The target is a protein containing a ferredoxin-like fold domain of the kind found in large ribosomal subunit protein uL30: MSKIAVIRIKGPLQTTAPVKNTMAMLNLNKKFNCVVVEDTPAYKGMLKKVEHLVAWGEVTDETVKMLEKRKKGKYFALNPPKGGFERKGTKMPFKLRGAYGYRKEKINDLIKRML

The starting binder is an antibody Fv, with a heavy chain (HC) and a light chain (LC): VH: EVQLVESGGGLVQPGGSLRLSCAASGFTFSMFSMNWVRQAPGKGLEWVGEIEPRFMLHTTHYAESVKGRFTISRDDSKNSLYLQMNSLKTEDTAVYYCARLKVNSGSDDDSELRTSPWGQGTTVTVSS VL: DIVMTQTPLSLSVTPGQPASISCKSSQSLDEADGKFALNWVLQKPGQSPQRLIYEASKRASGVPDRFSGSGSGTDFTLKISRVEAEDVGVYYCMQSLEPPTFGQGTKLEIK

Predicted structure:
């Protein structure tokens, strides 16, 4: 049973109503909020619509346990990442050396820098 | 207290080699890109190269003037940065600084942003 | 390569008077969230460089509030509202978006 973690890495500025609604359904209303969800086609479809606002990937049970100390109801409230984001920042996807989008298991390393 | 202390400078012949070290303290060294910057006598600052943190796979970048001759490395367990300089030329004569020049986007740790340190420098003289 | 161009390259200022240094980049220095990868660095005579301003407008630790930075995109300015004797040195702008590059430097002297 695969779990994914999703972290909002950009604030609410310059977001459209449909994007804002999708983020609300994900419980990602504030910058650096994080949720853990099941790896389903429905969630992946939602993530595609907001890909430029989030970092996400496959989370381990160990990391989920660490997240519990940051829990705020339906989400986890994370700190900004120690050391910041990847070289190209939040304007570029992870695969282009930026911060946003799918980062596979590397989401666990990002979470640990945000605890 | 955040500190960077360079060492290893000296007099060397053209074509020779020299290895500089930089000892870091007072911050989480492994989380930051580290840089070498040099200043030739009477000249401005020139970026030499950088090495990215472990989460960016310690990728290195070099100024064109030193590519192929200089190698940057780091040892995060010792909080140390290194510059290996080979095939030295007289134009490499400079004071060499280690520095933390950038904080990657997304960090809100103002103490890291506000204290972005430079070392005191170590002098390299390349002369016959 | 992002080229950084400073003007003027030299300033001679009467103590207590303002000073202004311009820095232009060959490419936009925009980062996310309205931030800019533009820094100001001061090298006082006989000393190592020290950062004055980061993110175009934020003062580094210990920097007096008479120093202010402004600008966006490709055009940035460092202002000193009242120059003091301890402000002498060479001021560099530096971009940190790509591999870092420096402007040529602006030498500030007291008349």
């Amino acid at each position: 049973m695969s779990k994914i973690a999703v972290i909002r890495i950009k604030g609410p500025l310059q977001t459209t109503a449909p994007v804002k609604n999708t983020m609300a359904m994900l419980n990602l209303n504030k910058k650096f909020n994080c949720v853990v969800v099941e790896d389903t086609p429905a969630y992946k479809g939602m993530l595609k619509k907001v890909e430029h606002l989030v970092a996400w990937g496959e989370v381990t049970d160990e990391t989920v346990k660490m997240l519990e100390k940051r829990k705020k109801g339906k989400y986890f409230a994370l700190n900004p990442p120690k050391g910041g984001f990847e070289r190209k920042g939040t304007k570029m996807p992870f695969k282009l050396r930026g911060a946003y989008g799918y980062r596979k298991e590397k989401i666990n390393d990002l979470i640990k820098r945000m605890l | 207290e955040v500190q960077l202390v360079e060492s290893g400078g000296g007099l060397v012949q053209p074509g020779g080699s020299l290895r500089l070290s930089c000892a870091a303290s007072g911050f989480t060294f492994s989380m930051f890109s580290m840089n070498w910057v040099r200043q030739a006598p009477g000249k401005g600052l020139e970026w030499v190269g950088e090495i990215e943190p472990r989460f960016m796979l310690h990728t290195t970048h070099y100024a064109e003037s030193v590519k192929g001759r200089f190698t940057i490395s780091r040892d995060d367990s010792k909080n140390s940065l290194y510059l290996q300089m080979n095939s030295l030329k007289t134009e490499d004569t400079a004071v060499y600084y280690c520095a933390r020049l950038k904080v990657n986007s997304g960090s809100d740790d103002d103490s890291e942003l506000r204290t972005s340190p430079w070392g005191q420098g170590t002098t390299v003289t390349v002369s016959s | 390569d992002i080229v950084m161009t400073q003007t003027p390259l030299s300033l001679s200022v009467t103590p207590g008077q303002p000073a202004s240094i311009s820095c232009k980049s060959s490419q936009s220095l925009d980062e996310a969230d309205g931030k800019f990868a533009l820094n100001w660095v001061l090298q006082k005579p006989g000393q190592s460089p020290q950062r004055l301003i980061y993110e175009a407008s934020k003062r580094a630790s210990g920097v007096p509030d008479r120093f202010s930075g402004s600008g966006s995109g490709t055009d940035f300015t460092l202002k000193i509202s009242r120059v003091e004797a301890e402000d002498v040195g060479v001021y560099y702008c530096m971009q940190s978006l790509e591999p870092p590059t420096f402007g040529q430097g602006t030498k500030l002297e007291i008349k």

The site centers on a glycine-rich target loop running from P80 to K91, with K31, R97 and the helix residue R113 nearby. Binder residues always carry HC or LC, and numbering is sequential along each chain, without an antibody scheme. Every structure and outcome here is computed rather than measured.

How does pairing HC S33D with HC N104Y affect the binder? It probably matches the starting design, but in a different pose. HC S33 has no steady contact, whereas the aspartate forms a salt bridge with target K74. HC N104 hydrogen-bonds to the backbone of target G83 and F85, whereas the tyrosine rests against A24 and M25. Neither substitution is kept.

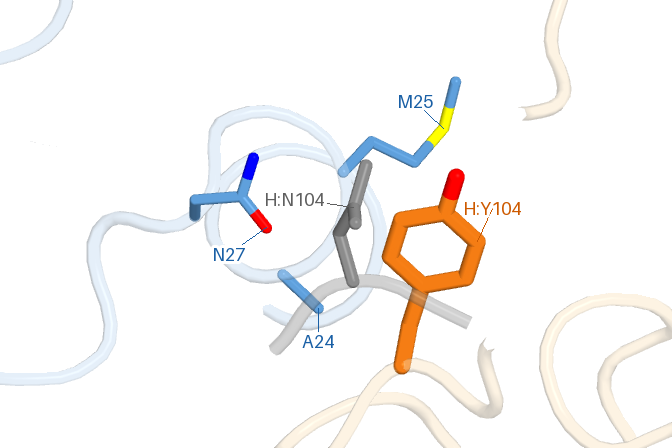
HC N104Y near target A24, M25 and N27, with the old binder laid onto the new pose; close-ups show the old side chain in gray, the new one in orange and target residues in blue. Each close-up shows one of several predicted models, with close polar atoms joined by dashes; the text follows the consensus of the predictions, so the two can differ.

Is binding increased, decreased or unchanged by HC E52Q with LC E31D? Sharply decreased, the prediction says. HC E52 forms salt bridges with target R87 and R97, while LC E31 only grazes K91. The variant has no reliable pose. Losing the charge beside the arginines is the likelier cause, though this trial cannot separate the substitutions.

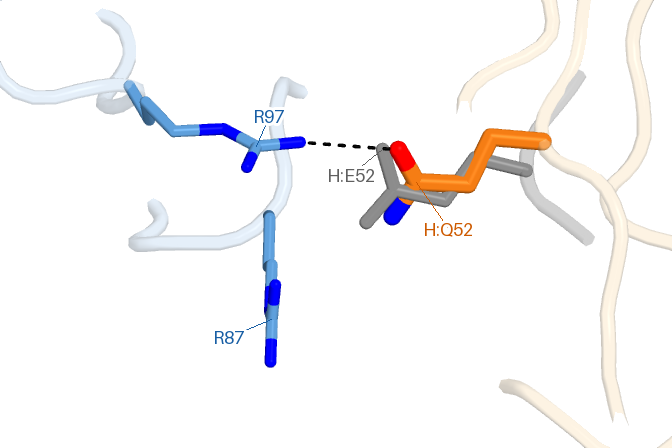
HC E52Q with target R87 and R97.

Good or bad for binding: HC M31E? Predicted to be very bad here. In the first heavy-chain loop, the methionine lies against target K82 and R113. Glutamate looks like a natural partner for those positive residues, yet the variant cannot be placed with confidence. The contacts do not explain why.

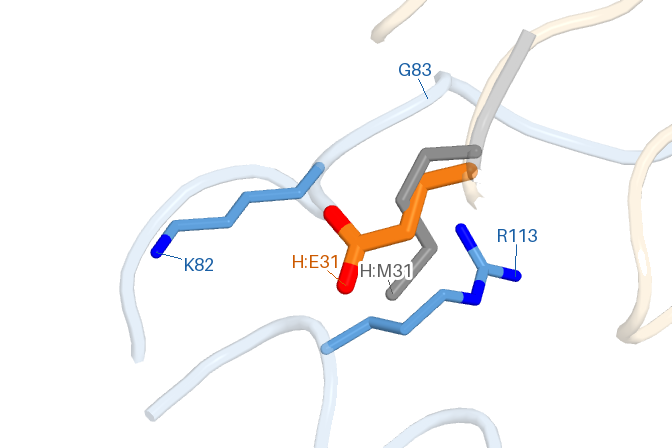
HC M31E with target K82, G83 and R113.

Is HC F55Y likely to make the binder stickier? No, likely far less sticky. The phenylalanine, in the second heavy-chain loop, sits against target E86 and R113, and with tyrosine no dependable pose emerges. The added hydroxyl may lack room or a hydrogen-bond partner.

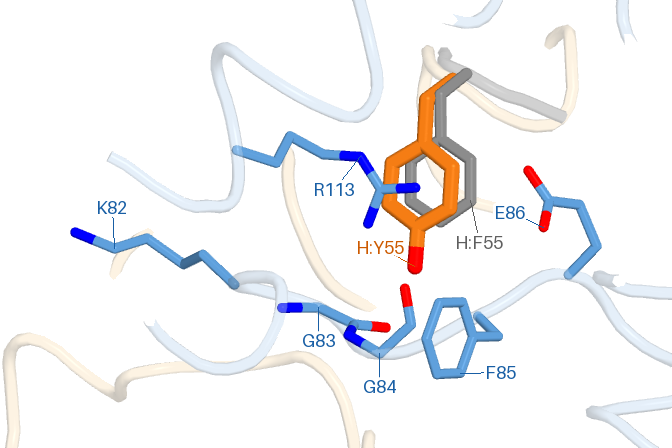
HC F55Y laid onto the earlier design's pose, with target K82 through E86 and R113.

How does HC L57F look for binding? Poor; predicted binding deteriorates badly. The leucine has no steady target contact, so no lost interaction accounts for the variant's uncertain placement. Perhaps the bulkier ring disturbs the loop that presents HC F55 and HC M56.

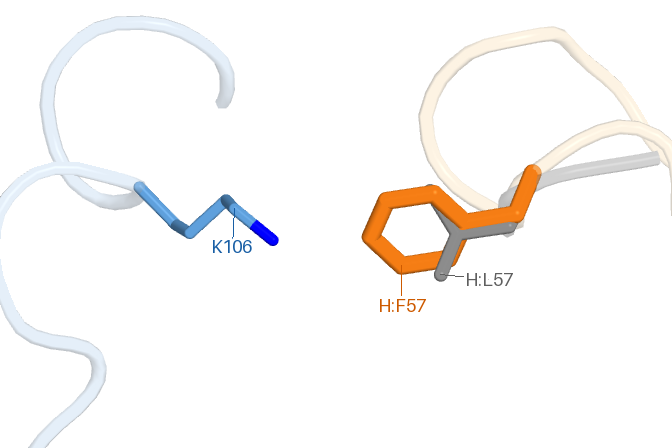
HC L57F with target K106.

How does HC N104Y with HC S107P compare with the best design so far, still the starting one? It probably underperforms by a wide margin. In the third heavy-chain loop, HC N104 holds the target backbone at G83 and F85, while HC S107 brushes P80, P81 and G84. No convincing pose remains. Tyrosine cannot reproduce the amide's hydrogen bonds and proline restricts the backbone, so either could be responsible.

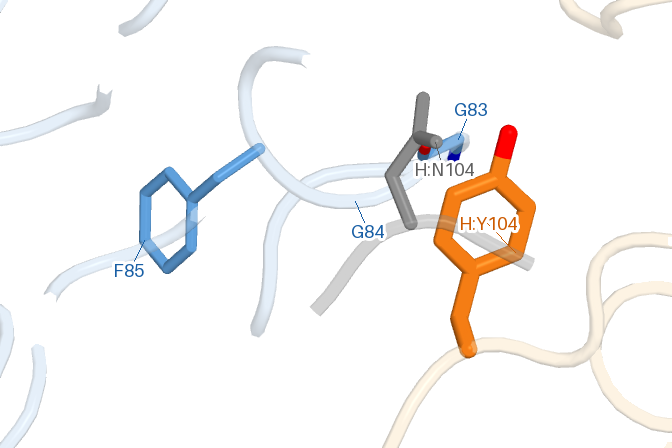
HC N104Y laid onto the earlier design's pose, with target G83, G84 and F85.

Does HC M56E increase binding, decrease it or leave it unchanged? The prediction is a large decrease. The methionine nestles against target E86 and R87, and the glutamate variant has no trustworthy pose. A negative charge might suit R87, but it would also sit near the acidic E86 and give up nonpolar packing.

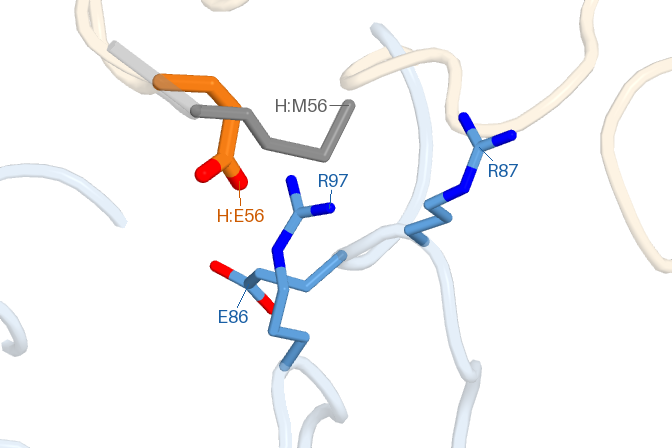
HC M56E laid onto the earlier design's pose, with target E86, R87 and R97.

Is HC G106N good or bad for binding? Very bad, as modelled. The glycine makes only glancing contact with target F32 and F85, yet asparagine leaves the pose unresolved. Glycine allows turns that other residues find harder, and the third heavy-chain loop may need that freedom, or simply the space.

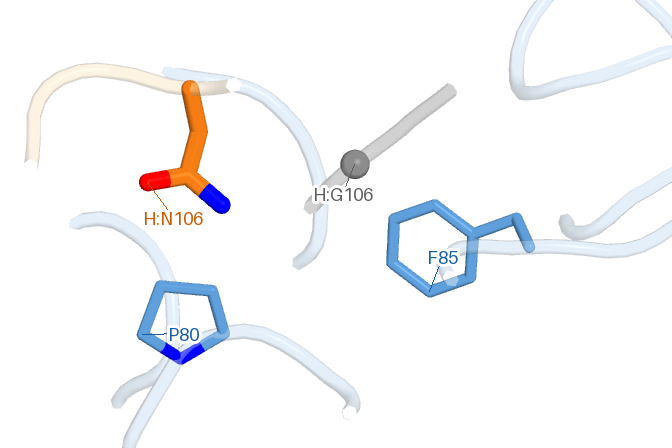
HC G106N laid onto the earlier design's pose, with target P80 and F85.

Are LC D33R and LC L97G together likely to make the binder stickier? No, likely much less sticky. LC D33 forms a salt bridge with target K31, and LC L97 lightly touches R87. The variant has no reliable placement. Arginine could repel K31, and glycine could loosen the third light-chain loop, but their effects are not separated.

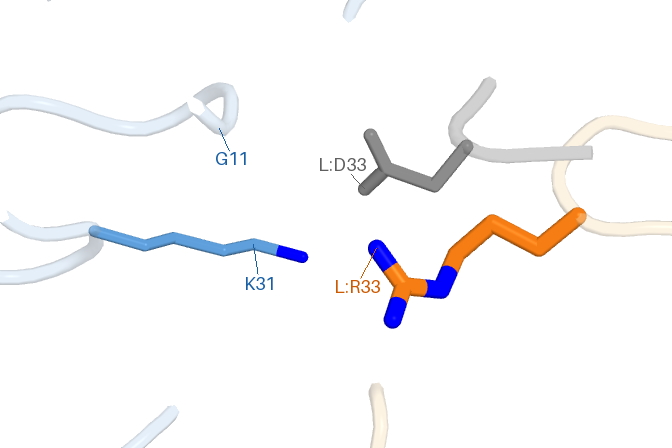
LC D33R with target G11 and K31.

How does HC E52W with HC S107R look? Poor; computed binding falls steeply, and no clear pose survives. Tryptophan removes the acid that pairs with target R87 and R97, as glutamine does in the earlier trial. Arginine replaces a small serine near target P80 and P81 with a long, positive side chain on an already basic loop. Both may contribute.

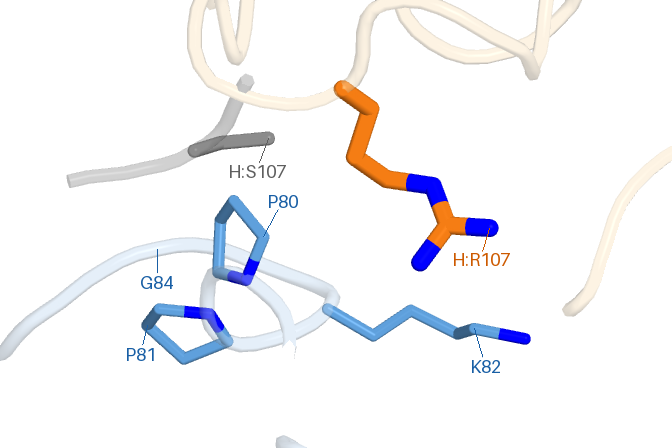
HC S107R laid onto the earlier design's pose, with target P80, P81, K82 and G84.

How does HC F55Q fare against the best design so far? It probably performs far worse. Glutamine removes the ring that lies against target E86 and R113, and the pose becomes uncertain. Together with the tyrosine result, this suggests the position prefers a ring with no polar group.

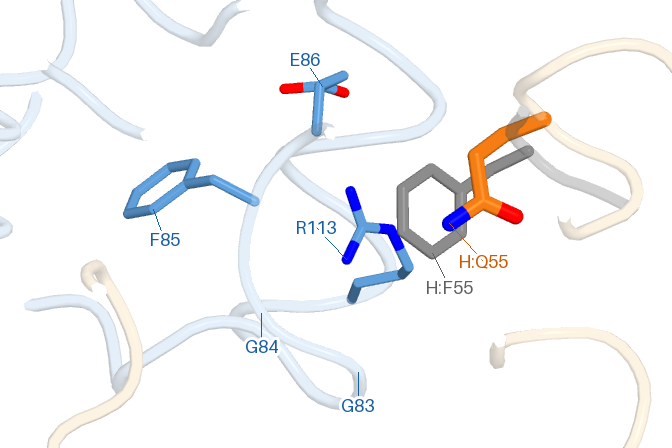
HC F55Q with target G83 through E86 and R113.

Is binding increased, decreased or unchanged by HC S105E? Increased, according to the prediction. The serine only skims target G84, F85, G89 and T90. Glutamate lies against G89 and T90 and hydrogen-bonds to both the backbone and side chain of T90, while its own backbone bonds to that of F85. Its longer reach plausibly ties the binder and target loops together. Elsewhere, HC F55 gains contact with target F85 and HC M56 loses contact with R87. This becomes the best design so far.

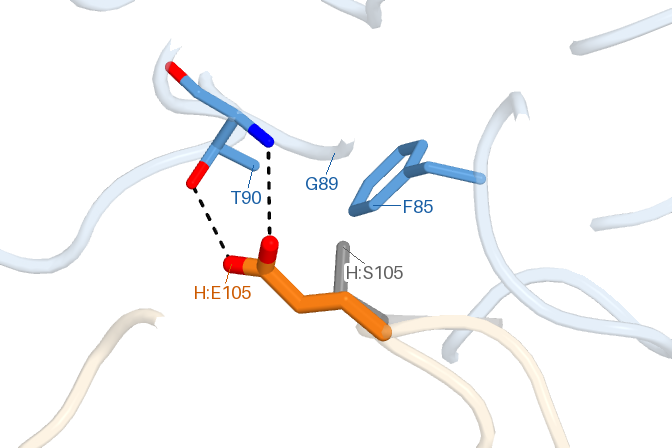
HC S105E with target F85, G89 and T90.

Good or bad on this new background: HC M31E with LC P99T? Predicted to be good. HC E31 rests against target K82 and R113, as the methionine does, without a salt bridge. LC P99 hardly reaches target R87, but threonine hydrogen-bonds to it. A salt bridge between LC E98 and target K88 is lost. Since HC M31E alone fares badly in the starting design, it is tempting to credit the threonine, but the background has changed too. Both substitutions are carried forward.

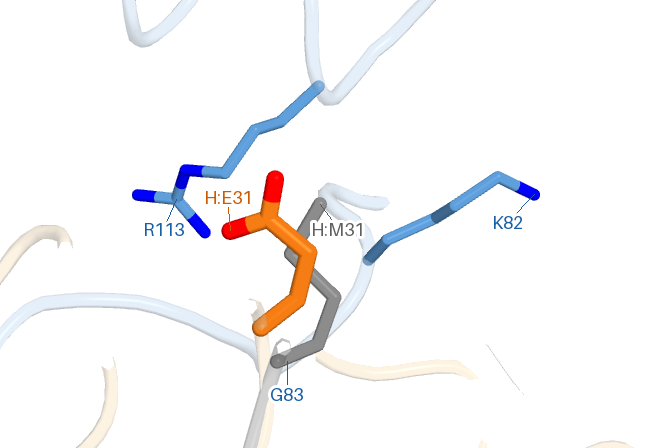
HC M31E with target K82, G83 and R113.

Is adding HC S33D likely to make the binder stickier? Yes, likely stickier. Where serine has no steady contact, aspartate forms a salt bridge with target R87, joining HC E50 and HC E52 around that arginine. The added attraction seems to outweigh the loss of contact between HC H61 and R87. In the first trial, alongside HC N104Y, the same aspartate finds a different partner, so context appears to matter. This time it is kept.

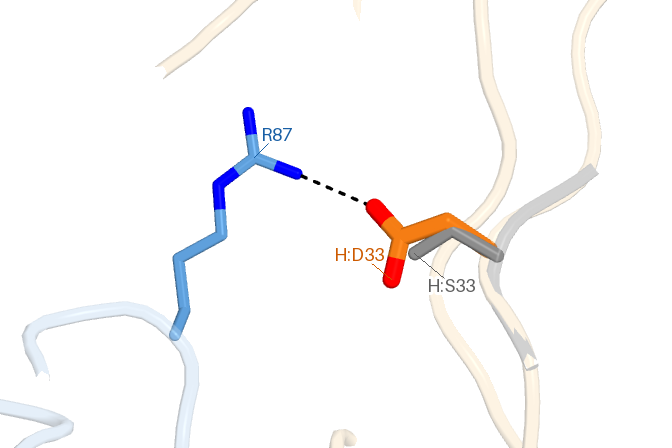
HC S33D with target R87.

How does HC N104W look for binding? Poor; predicted binding deteriorates greatly. The asparagine lies against target G84 and hydrogen-bonds to the backbone of G83 and F85, and tryptophan yields no credible pose. Neither tyrosine variant retains the original pose either, which suggests that this close approach to the target backbone leaves little room for a ring.

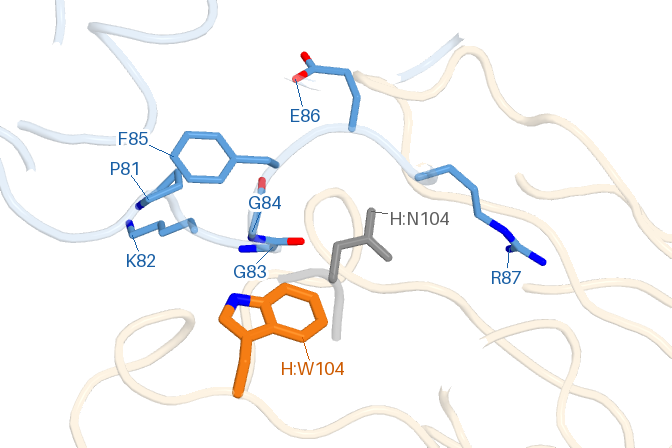
HC N104W laid onto the earlier design's pose, with target P81 through R87.

How does the reversion HC E105S affect the best design so far? The variant probably underperforms it by a long way. Serine is presumably too short to keep the hydrogen bonds to target T90, and the binder can no longer be placed reliably. The substitutions added in the meantime do not appear to compensate, so the glutamate stays.

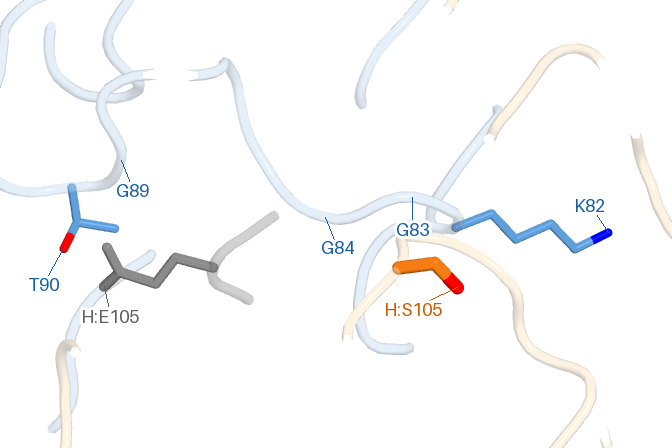
HC E105S laid onto the earlier design's pose, with target K82, G83, G84, G89 and T90.

The best design overall carries HC M31E, HC S33D, HC S105E and LC P99T, and is predicted to bind far better than the start: VH: EVQLVESGGGLVQPGGSLRLSCAASGFTFSEFDMNWVRQAPGKGLEWVGEIEPRFMLHTTHYAESVKGRFTISRDDSKNSLYLQMNSLKTEDTAVYYCARLKVNEGSDDDSELRTSPWGQGTTVTVSS VL: DIVMTQTPLSLSVTPGQPASISCKSSQSLDEADGKFALNWVLQKPGQSPQRLIYEASKRASGVPDRFSGSGSGTDFTLKISRVEAEDVGVYYCMQSLETPTFGQGTKLEIK

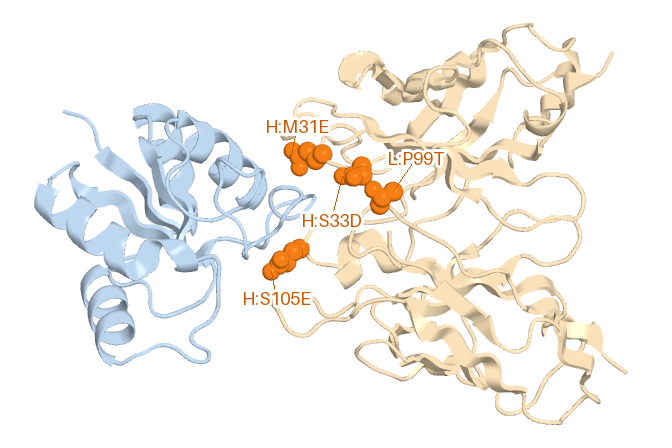
The whole final complex, with the target in pale blue, the binder in pale orange and side chains that differ from the start as orange spheres.

So what does this target want from a binder? The predictions favor surrounding target R87 with acids at HC 33, HC 50 and HC 52, the last also reaching R97, and with a hydrogen-bonding threonine at LC 99. Along the glycine-rich loop, they favor a compact asparagine at HC 104 against the backbone and a glutamate at HC 105 long enough to reach target T90. Phenylalanine at HC 55 and methionine at HC 56 supply nonpolar packing, while glutamate at HC 31 is favored only in the company of other substitutions.

The predictions argue against large rings at HC 104, polar replacements at HC 55 or HC 56 and, on the evidence of paired substitutions only, removing the acids at HC 52 or LC 33. They also favor leaving HC L57 and HC G106 alone: a residue that hardly meets the target may still shape a loop that does.